An antibody Fv against a Criibacterium bergeronii transcriptional repressor

The binder covers a largely helical surface of this repressor, where leucines and aromatic rings lie among acidic side chains and adjoining loops. All structures and binding effects here are inferred by computation, not observed.

Target sequence: MDKSEVIGLIKKDKKRLTKAKLLIIDYFEDNTDFVDVNTVCEFIGSFADVTTIYRNLEYLEQIGYLELYMRDDKRWYRKKEDYEAHEHYITCKICGKKELLHFCPFTNLENKDIKDFDVKEHIFELIGICNSCRNNKNEK

Starting binder: VH: EVQLQQSGPELVKPGASVKMSCKASGYTSDRTFMNWVKQSHGKSLEWIGRIYPSLEFVFYNQKFKGKATLTVDKSSRTAHMELRSLTSADSALYFCVRSSPGRPVVLLYWGQGTTVTVSS VL: DILLTQSPAILSVSPGERVSFSCRASQSVGSSLHWYQQRTNGSPRLVIKYANTLDSGIPSRFSGSGSGTDFTLSINSVESEDIADYYCQQSGNTPYTFGGGTKLEIK

In silico complex, binder last:
């Protein structure tokens, strides 16, 4: 779902295009990683309070623009991707360097291994240590 | 890499206004905040505010509301700051600072600064 | 506004020594504290972001630690190119604020 599609859905739901909604949408158009709510609050600043930001993130997830992942007792959001069009990354936990994975594990998953669910989405990311950061560790 | 080129030094009289510019070279996104920072007497740093060029939303430090006006010309990728009603307290070095992508609070790319001297 | 107090005002050390810069916040900023280096006649340069994360291109002799109100920037073996003023900056609350700086000198 692109920016114009999500704006169309908001209007169809008869919701206001607030500064907070526009800033959140622009943030996730350029930032494809999972981010916690605190990072979104840093981006929004004083244009909305924390309660409004939580409500907007929840709404954007409900209409299918964002996807939610629960990790470390935090809510993490990213732009929801179509399985056929999305990309997966490995991230260095020390420096934050990201590299594209050239595969999606869902495309190799047989649905018969998941019997009681209709899989609508998946979340997959690798976390490691890049060679640069690993070499610095090994030298000391 | 992003380089920020700021306009040259300004010598101005009390009560006047000055408008300085900050132009980005290299690849930049209009979805990244441009910040402005004042440095007085070579040490004291103060955050003035930031502008989000894509939507032209501005947030000011309350201390600088009415003193500073932040604008952007998206076609030329040039940010501007106007200071009005200048006094000797406004004599300082003014930086434009582009935030890190995705992390607007991380002040990553700094311009060289524009010196403003307000002389009586 | 959150007050950041840096101490000491001046650090004088010999080449190769370890040095530590202190920054104390008047209230908690979590991990939203960043460190900058400014050489004479230069612009500030990001060194450490989010208390402990080294920025790209910064030498590994630099490190950061702390959370909440007490933060430390360290250089484990000072080099002559490290002569500069060092500033902390918080982003936990608006307006963002800076510390008063610590000058590093080499004896």
């Amino acid at each position: 779902m692109d920016k114009s599609e999500v704006i169309g859905l908001i209007k169809k739901d008869k919701k206001r295009l607030t500064k907070a909604k526009l800033l959140i949408i622009d943030y996730f158009e350029d930032n494809t990683d999972f981010v916690d709510v605190n990072t979104v609050c840093e981006f929004i600043g004083s244009f909305a309070d924390v309660t409004t930001i939580y409500r907007n993130l929840e709404y954007l997830e409900q209409i299918g623009y964002l996807e939610l992942y629960m990790r470390d007792d935090k809510r993490w959001y990213r732009k929801k991707e179509d399985y056929e069009a999305h990309e997966h990354y490995i991230t260095c936990k020390i420096c934050g360097k990201k590299e594209l994975l050239h595969f999606c594990p869902f495309t190799n998953l047989e649905n018969k291994d998941i019997k009681d669910f209709d899989v609508k989405e998946h979340i997959f990311e690798l976390i490691g240590i890049c060679n640069s950061c690993r070499n610095n560790k090994n030298e000391k | 890499e992003v380089q920020l080129q700021q306009s040259g030094p300004e010598l101005v009289k009390p009560g006047a206004s000055v408008k300085m510019s900050c132009k980005a070279s290299g690849y930049t996104s209009d979805r990244t905040f441009m910040n402005w920072v004042k440095q007085s007497h070579g040490k004291s740093l103060e955050w003035i505010g930031r502008i989000y060029p894509s939507l032209e939303f501005v947030f000011y430090n309350q201390k600088f509301k009415g003193k500073a006006t932040l604008t952007v010309d998206k076609s030329s990728r040039t940010a501007h700051m106007e200071l009005r009603s200048l006094t000797s307290a406004d004599s300082a070095l003014y930086f434009c600072v582009r935030s890190s992508p995705g992390r607007p609070v991380v002040l990553l790319y700094w311009g060289q600064g524009t010196t403003v001297t307000v002389s009586s | 506004d959150i007050l950041l107090t840096q101490s000491p005002a001046i650090l004088s050390v010999s080449p190769g020594e370890r040095v530590s810069f202190s920054c104390r916040a008047s209230q908690s900023v979590g991990s939203s504290l960043h460190w900058y280096q400014q050489r004479t006649n230069g612009s500030p340069r990001l060194v450490i972001k989010y208390a402990n994360t080294l920025d790209s291109g910064i030498p590994s002799r630099f490190s950061g630690s702390g959370s909440g109100t007490d933060f430390t920037l360290s250089i484990n073996s000072v080099e002559s190119e490290d002569i500069a003023d060092y500033y902390c900056q918080q982003s936990g609350n608006t307006p963002y604020t800076f510390g008063g700086g610590t000058k590093l000198e080499i004896k």

H: and L: mark the binder's heavy and light chains, each numbered sequentially, and unprefixed residues belong to the target. Each variant is compared with the parent, the best design so far, and its swaps are kept only if it improves on it.

Do H:R31→H and H:F57→W weaken the modelled interaction? Yes, greatly. In the parent, H:R31 in CDR-H1 forms salt bridges with D26 and D30, while H:F57 in CDR-H2 rests against K19, L23 and F47. The variant has no reliable pose. Histidine is shorter and mostly uncharged, and tryptophan is bulkier, so either could be responsible.

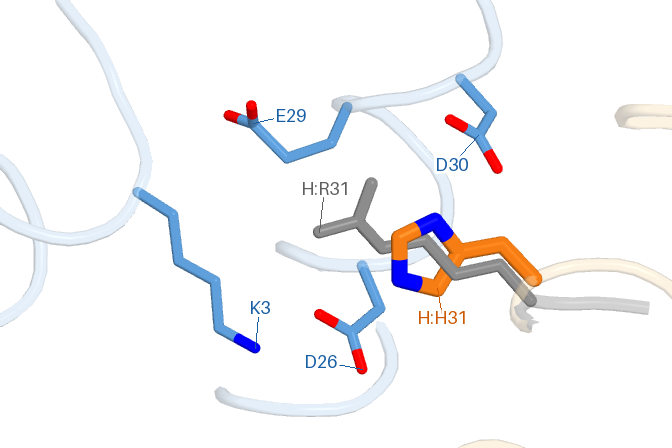
H:R31→H beside K3, D26, E29 and D30, with the old side chain gray, the new one orange and target residues blue. These views use one predicted model apiece and draw its polar contacts as dashes; the text follows the consensus of the predictions, so the two can differ.

Say we engineer H:R50→K into the binder. Gain, loss, or no real change in predicted binding? Loss. This CDR-H2 arginine only grazes the stretch from E42 to G45. Lysine keeps the charge, yet yields no dependable pose, a result those faint contacts do not explain.

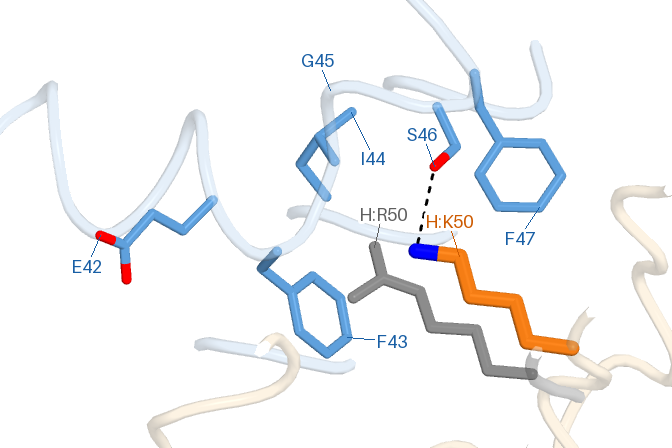
H:R50→K beside target residues E42 through F47.

Should the variant with H:R31→S and H:V58→L be considered a downgrade? Yes, a steep predicted downgrade. Serine cannot replace arginine's salt bridges, while H:V58 merely brushes F47. That makes position 31 the likelier cause, but the swaps come together and the new pose is uncertain.

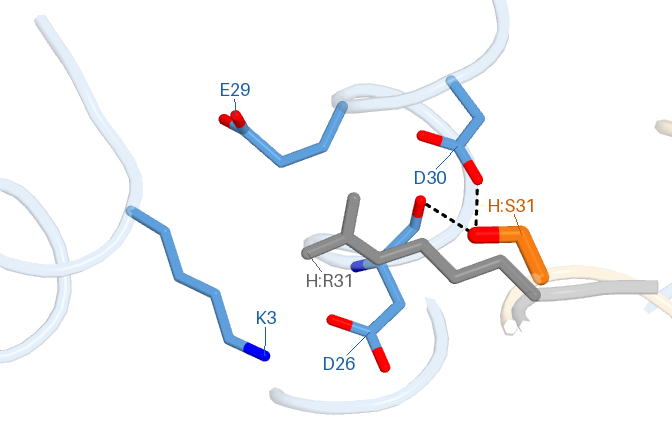
H:R31→S near K3, D26, E29 and D30.

What does H:R31→L do to recognition of the target? Predicted recognition suffers badly, and no convincing pose emerges. This swap isolates position 31. Leucine offers bulk but no charge, suggesting that pairing with D26 and D30 is worth more than any repulsion between arginine and nearby K3.

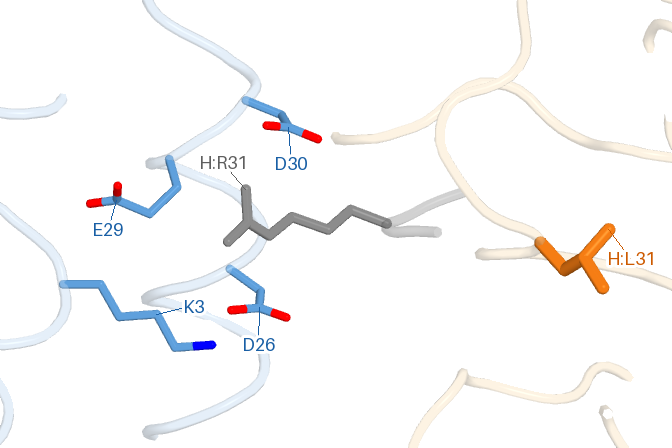
H:R31→L near K3, D26, E29 and D30, with the variant overlaid on the earlier pose.

I only have budget for variants expected to improve binding. Does H:G102→L qualify? It qualifies; predicted binding goes up. Glycine in CDR-H3 offers a backbone hydrogen bond to N31, whereas leucine lies against both N31 and Y27. Covering the tyrosine ring probably outweighs losing that bond and another between H:S29 and D30. This variant becomes the parent.

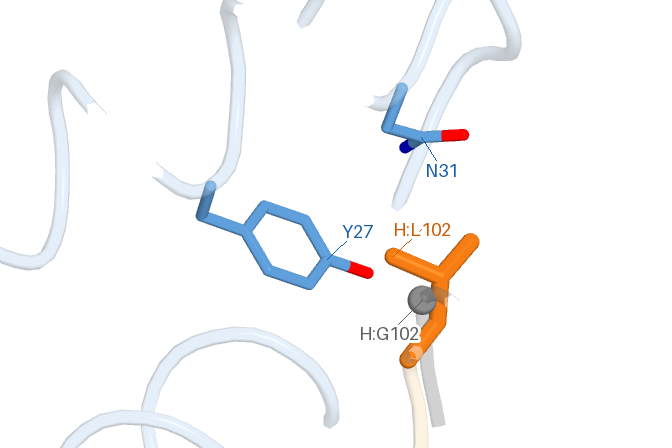
H:G102→L beside Y27 and N31.

Do H:V58→I and H:L102→G make this binder stickier? No, it is predicted to be far less sticky. Isoleucine skims F47 just as valine does, but glycine gives up Y27 and only grazes N31 and T39. The lost leucine packing is the apparent cause, though isoleucine may contribute.

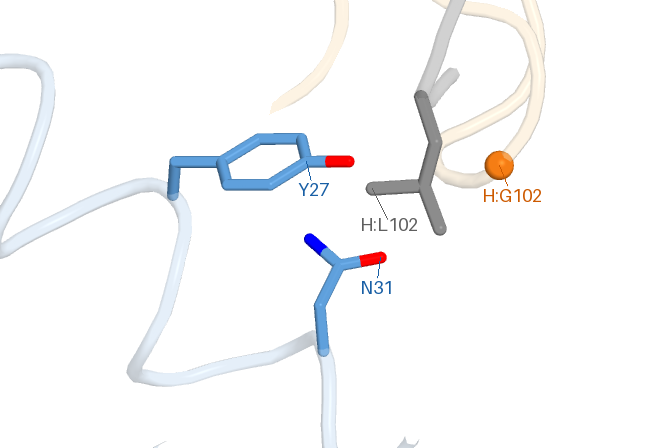
H:L102→G beside Y27 and N31.

Does H:L55→Y weaken the interaction? No, the modelled interaction tightens. Leucine in CDR-H2 touches L22 and L23. Tyrosine keeps L22, leans on D26 and hydrogen bonds to K3 and D26, although H:S54 loses its own bond to D26. A ring tipped with a hydroxyl seems suited to this border between greasy and charged surface. The swap is carried forward.

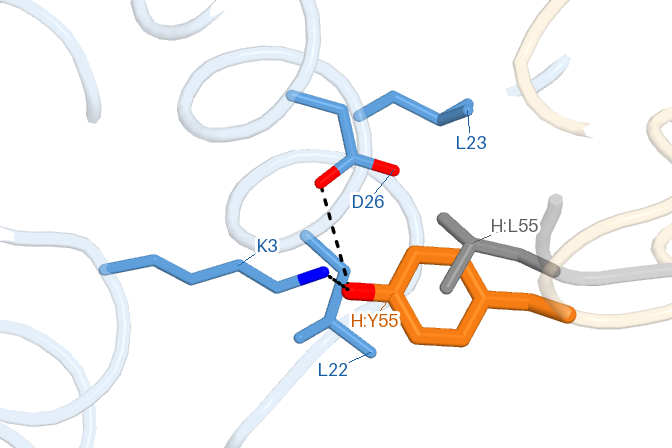
H:L55→Y among K3, L22, L23 and D26.

Say we introduce H:R50→K with H:F57→W. Gain, loss, or no real change? A predicted loss. Lysine turns arginine's glancing contacts into a hydrogen bond with S46, and tryptophan keeps phenylalanine's neighbours K19, L22, L23 and F47. Elsewhere, H:F59 loses F47, H:L102 loses Y27, and L:T94 loses its hydrogen bond to S46. The interface may be shifting, and since lysine alone fares worse in the starting design, tryptophan's share is unclear.

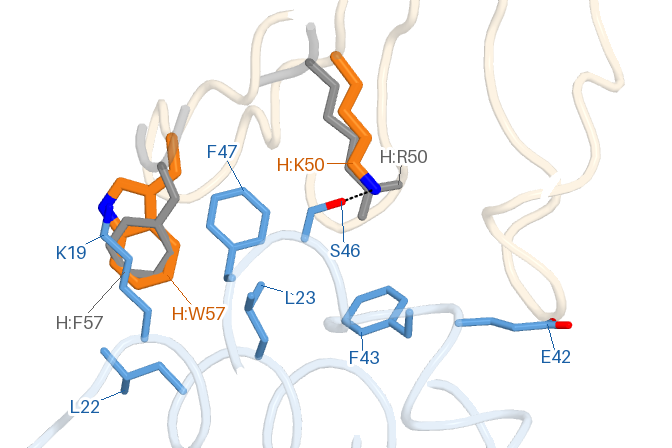
H:F57→W and H:R50→K with K19, L22, L23, E42, F43, S46 and F47.

Is the variant with H:T32→A and L:T94→D a downgrade from the parent? No, a predicted upgrade. Neither residue at H:32 makes steady contact with the target. In CDR-L3, aspartate retains threonine's hydrogen bond to S46 but not its packing. A carboxylate may accept that bond better, but the contacts do not explain the gain, and neither swap can claim it alone. Both enter the parent.

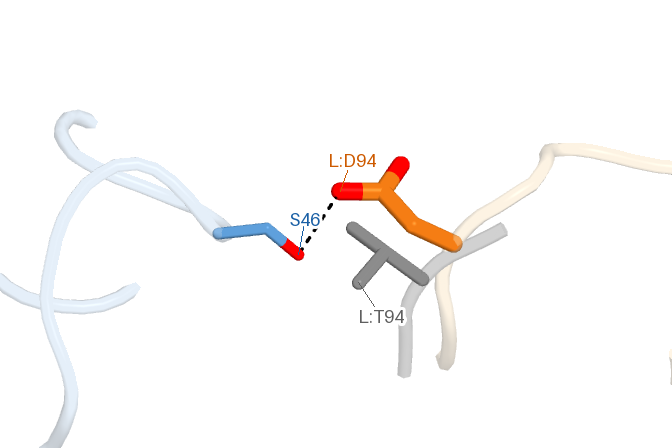
L:T94→D beside S46.

Could you help me understand the effect of H:Y55→D on recognition? It suffers severely in the prediction, with no trustworthy pose. Tyrosine bonds to K3 and D26 while covering L22. Aspartate lacks that reach and hydrophobic surface, and would probably repel D26.

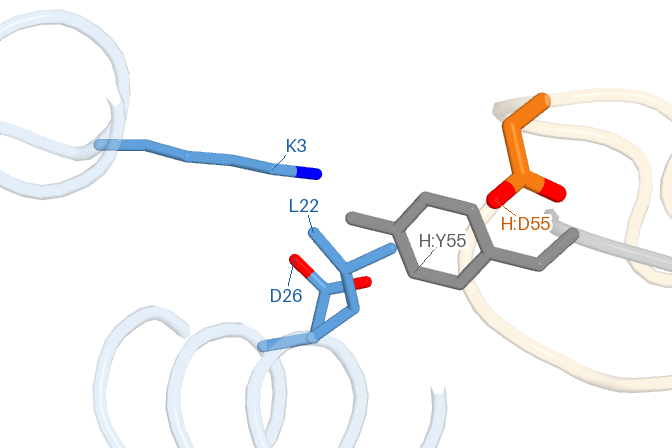
H:Y55→D near K3, L22 and D26.

My budget covers only predicted improvements. Does H:V105→Y qualify? It doesn't; computed binding drops sharply. Valine in CDR-H3 sits against E42, whereas tyrosine meets Y27 and F43. L:S91 gains a hydrogen bond to E42, and L:D94 engages S46 more fully. However, H:R103 loses its salt bridge to E42, H:P104 leaves F43, and H:L102 leaves N31. The large ring appears to unseat its own loop.

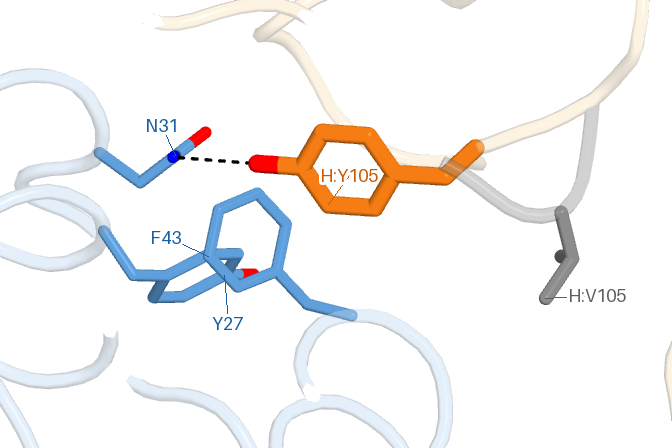
H:V105→Y with Y27, N31 and F43, the old binder overlaid on the new pose.

Do H:Y55→L and L:D94→G make the binder stickier? No, much less sticky, by prediction. Leucine returns to L22 and L23 without tyrosine's bonds to K3 and D26, and glycine lets go of S46. A new hydrogen bond from H:R103 to T39 apparently cannot compensate. The result fits the earlier preference for tyrosine, but both swaps may cost something.

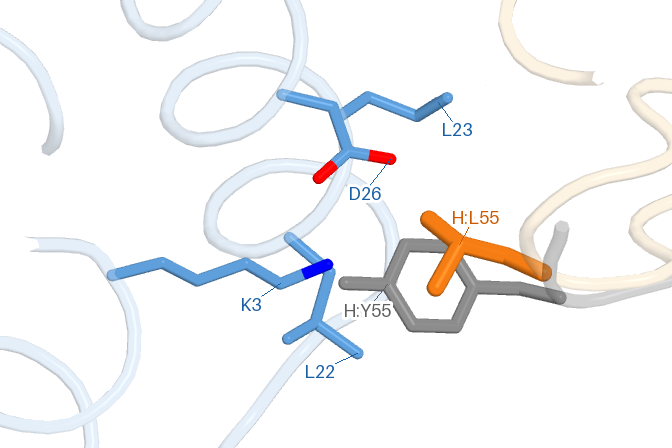
H:Y55→L among K3, L22, L23 and D26.

Does H:Y52→I weaken the interaction? Yes, the predicted weakening is large. This CDR-H2 tyrosine nestles against L23, D26 and F43 and hydrogen bonds to D26. Isoleucine yields no reliable pose, suggesting that hydrophobicity alone cannot replace the ring and its hydroxyl.

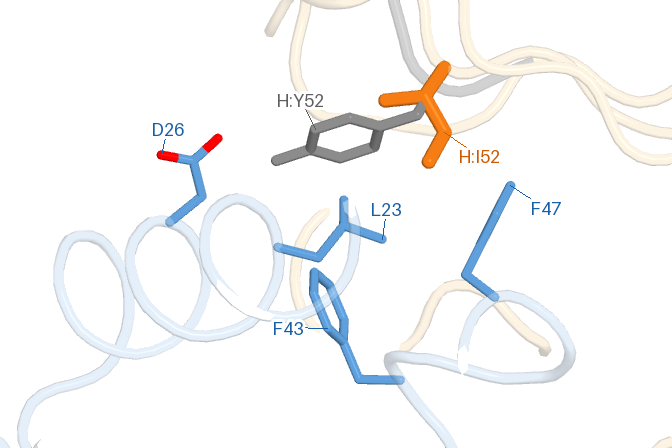
H:Y52→I near L23, D26, F43 and F47.

Suppose we make H:F57→A. Gain, loss, or no real change? A heavy predicted loss. Phenylalanine spans K19, L23 and F47, while alanine reaches only F47. A methyl group probably leaves too much of this hydrophobic patch uncovered.

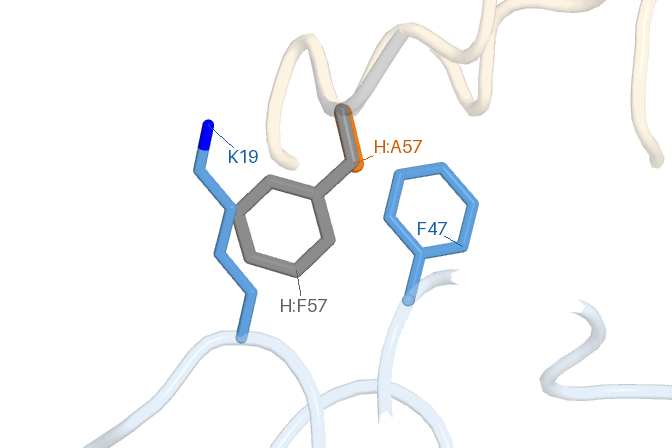
H:F57→A with K19 and F47, the old binder overlaid on the new pose.

Should H:F59→Y count as a downgrade? No, it is essentially a lateral move in predicted binding. Either ring at this CDR-H2 position lies against S46 and F47, and the hydroxyl finds no hydrogen bond to the target. L:D94 picks up packing against S46, with no evident benefit. The parent keeps phenylalanine.

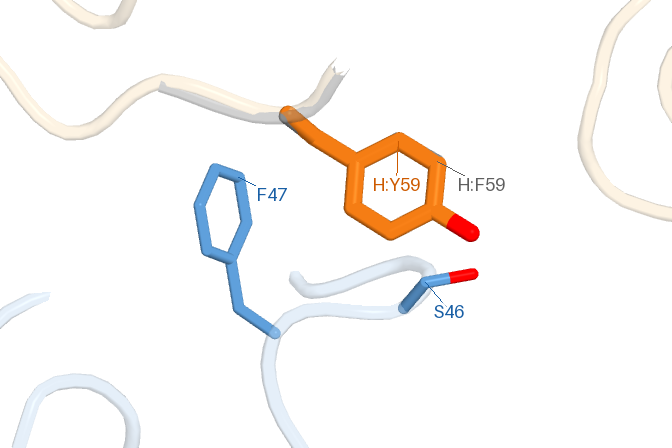
H:F59→Y beside S46 and F47.

How does H:F33→E affect recognition of the target? Predicted recognition falls steeply, and the pose becomes uncertain. This CDR-H1 phenylalanine contacts F43 and F47. Glutamate would remove the aromatic packing and put a charge against two nonpolar rings, which likely explains the drop.

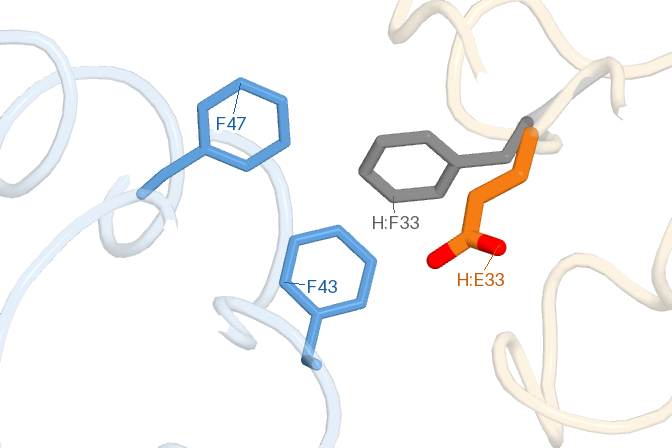
H:F33→E near F43 and F47, with the variant overlaid on the earlier pose.

The best design overall carries H:T32→A, H:L55→Y, H:G102→L and L:T94→D. Its predicted binding is far better than that of the starting binder, and its interface is modelled with confidence.

Final binder: VH: EVQLQQSGPELVKPGASVKMSCKASGYTSDRAFMNWVKQSHGKSLEWIGRIYPSYEFVFYNQKFKGKATLTVDKSSRTAHMELRSLTSADSALYFCVRSSPLRPVVLLYWGQGTTVTVSS VL: DILLTQSPAILSVSPGERVSFSCRASQSVGSSLHWYQQRTNGSPRLVIKYANTLDSGIPSRFSGSGSGTDFTLSINSVESEDIADYYCQQSGNDPYTFGGGTKLEIK

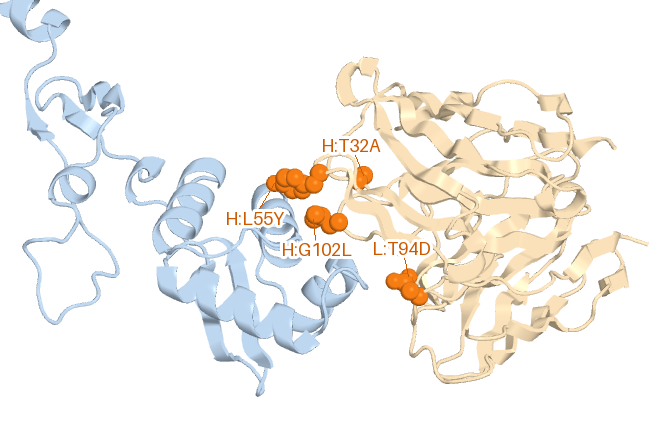
The final complex, with the target pale blue, the binder pale orange and side chains that differ from the start as orange spheres.

So what does this target want from a binder? Around the acidic D26 and D30, the predictions favor arginine at H:31, with tyrosines at H:52 and H:55 that both pack and hydrogen bond. Over L23, F43 and F47, they favor aromatic rings: phenylalanine at H:33 and H:57, and phenylalanine or tyrosine at H:59. In CDR-H3, they favor leucine at H:102 to cover Y27 and compact valine at H:105, leaving H:R103 paired with E42 and H:P104 against F43. Aspartate at L:94, bonded to S46, is favored together with alanine at H:32, though their separate worth is unknown.

The predictions argue against removing the positive charge at H:31, placing acids at H:33 or H:55, shrinking H:52, H:57 or H:102, crowding H:105 with tyrosine, or exchanging H:R50 for lysine.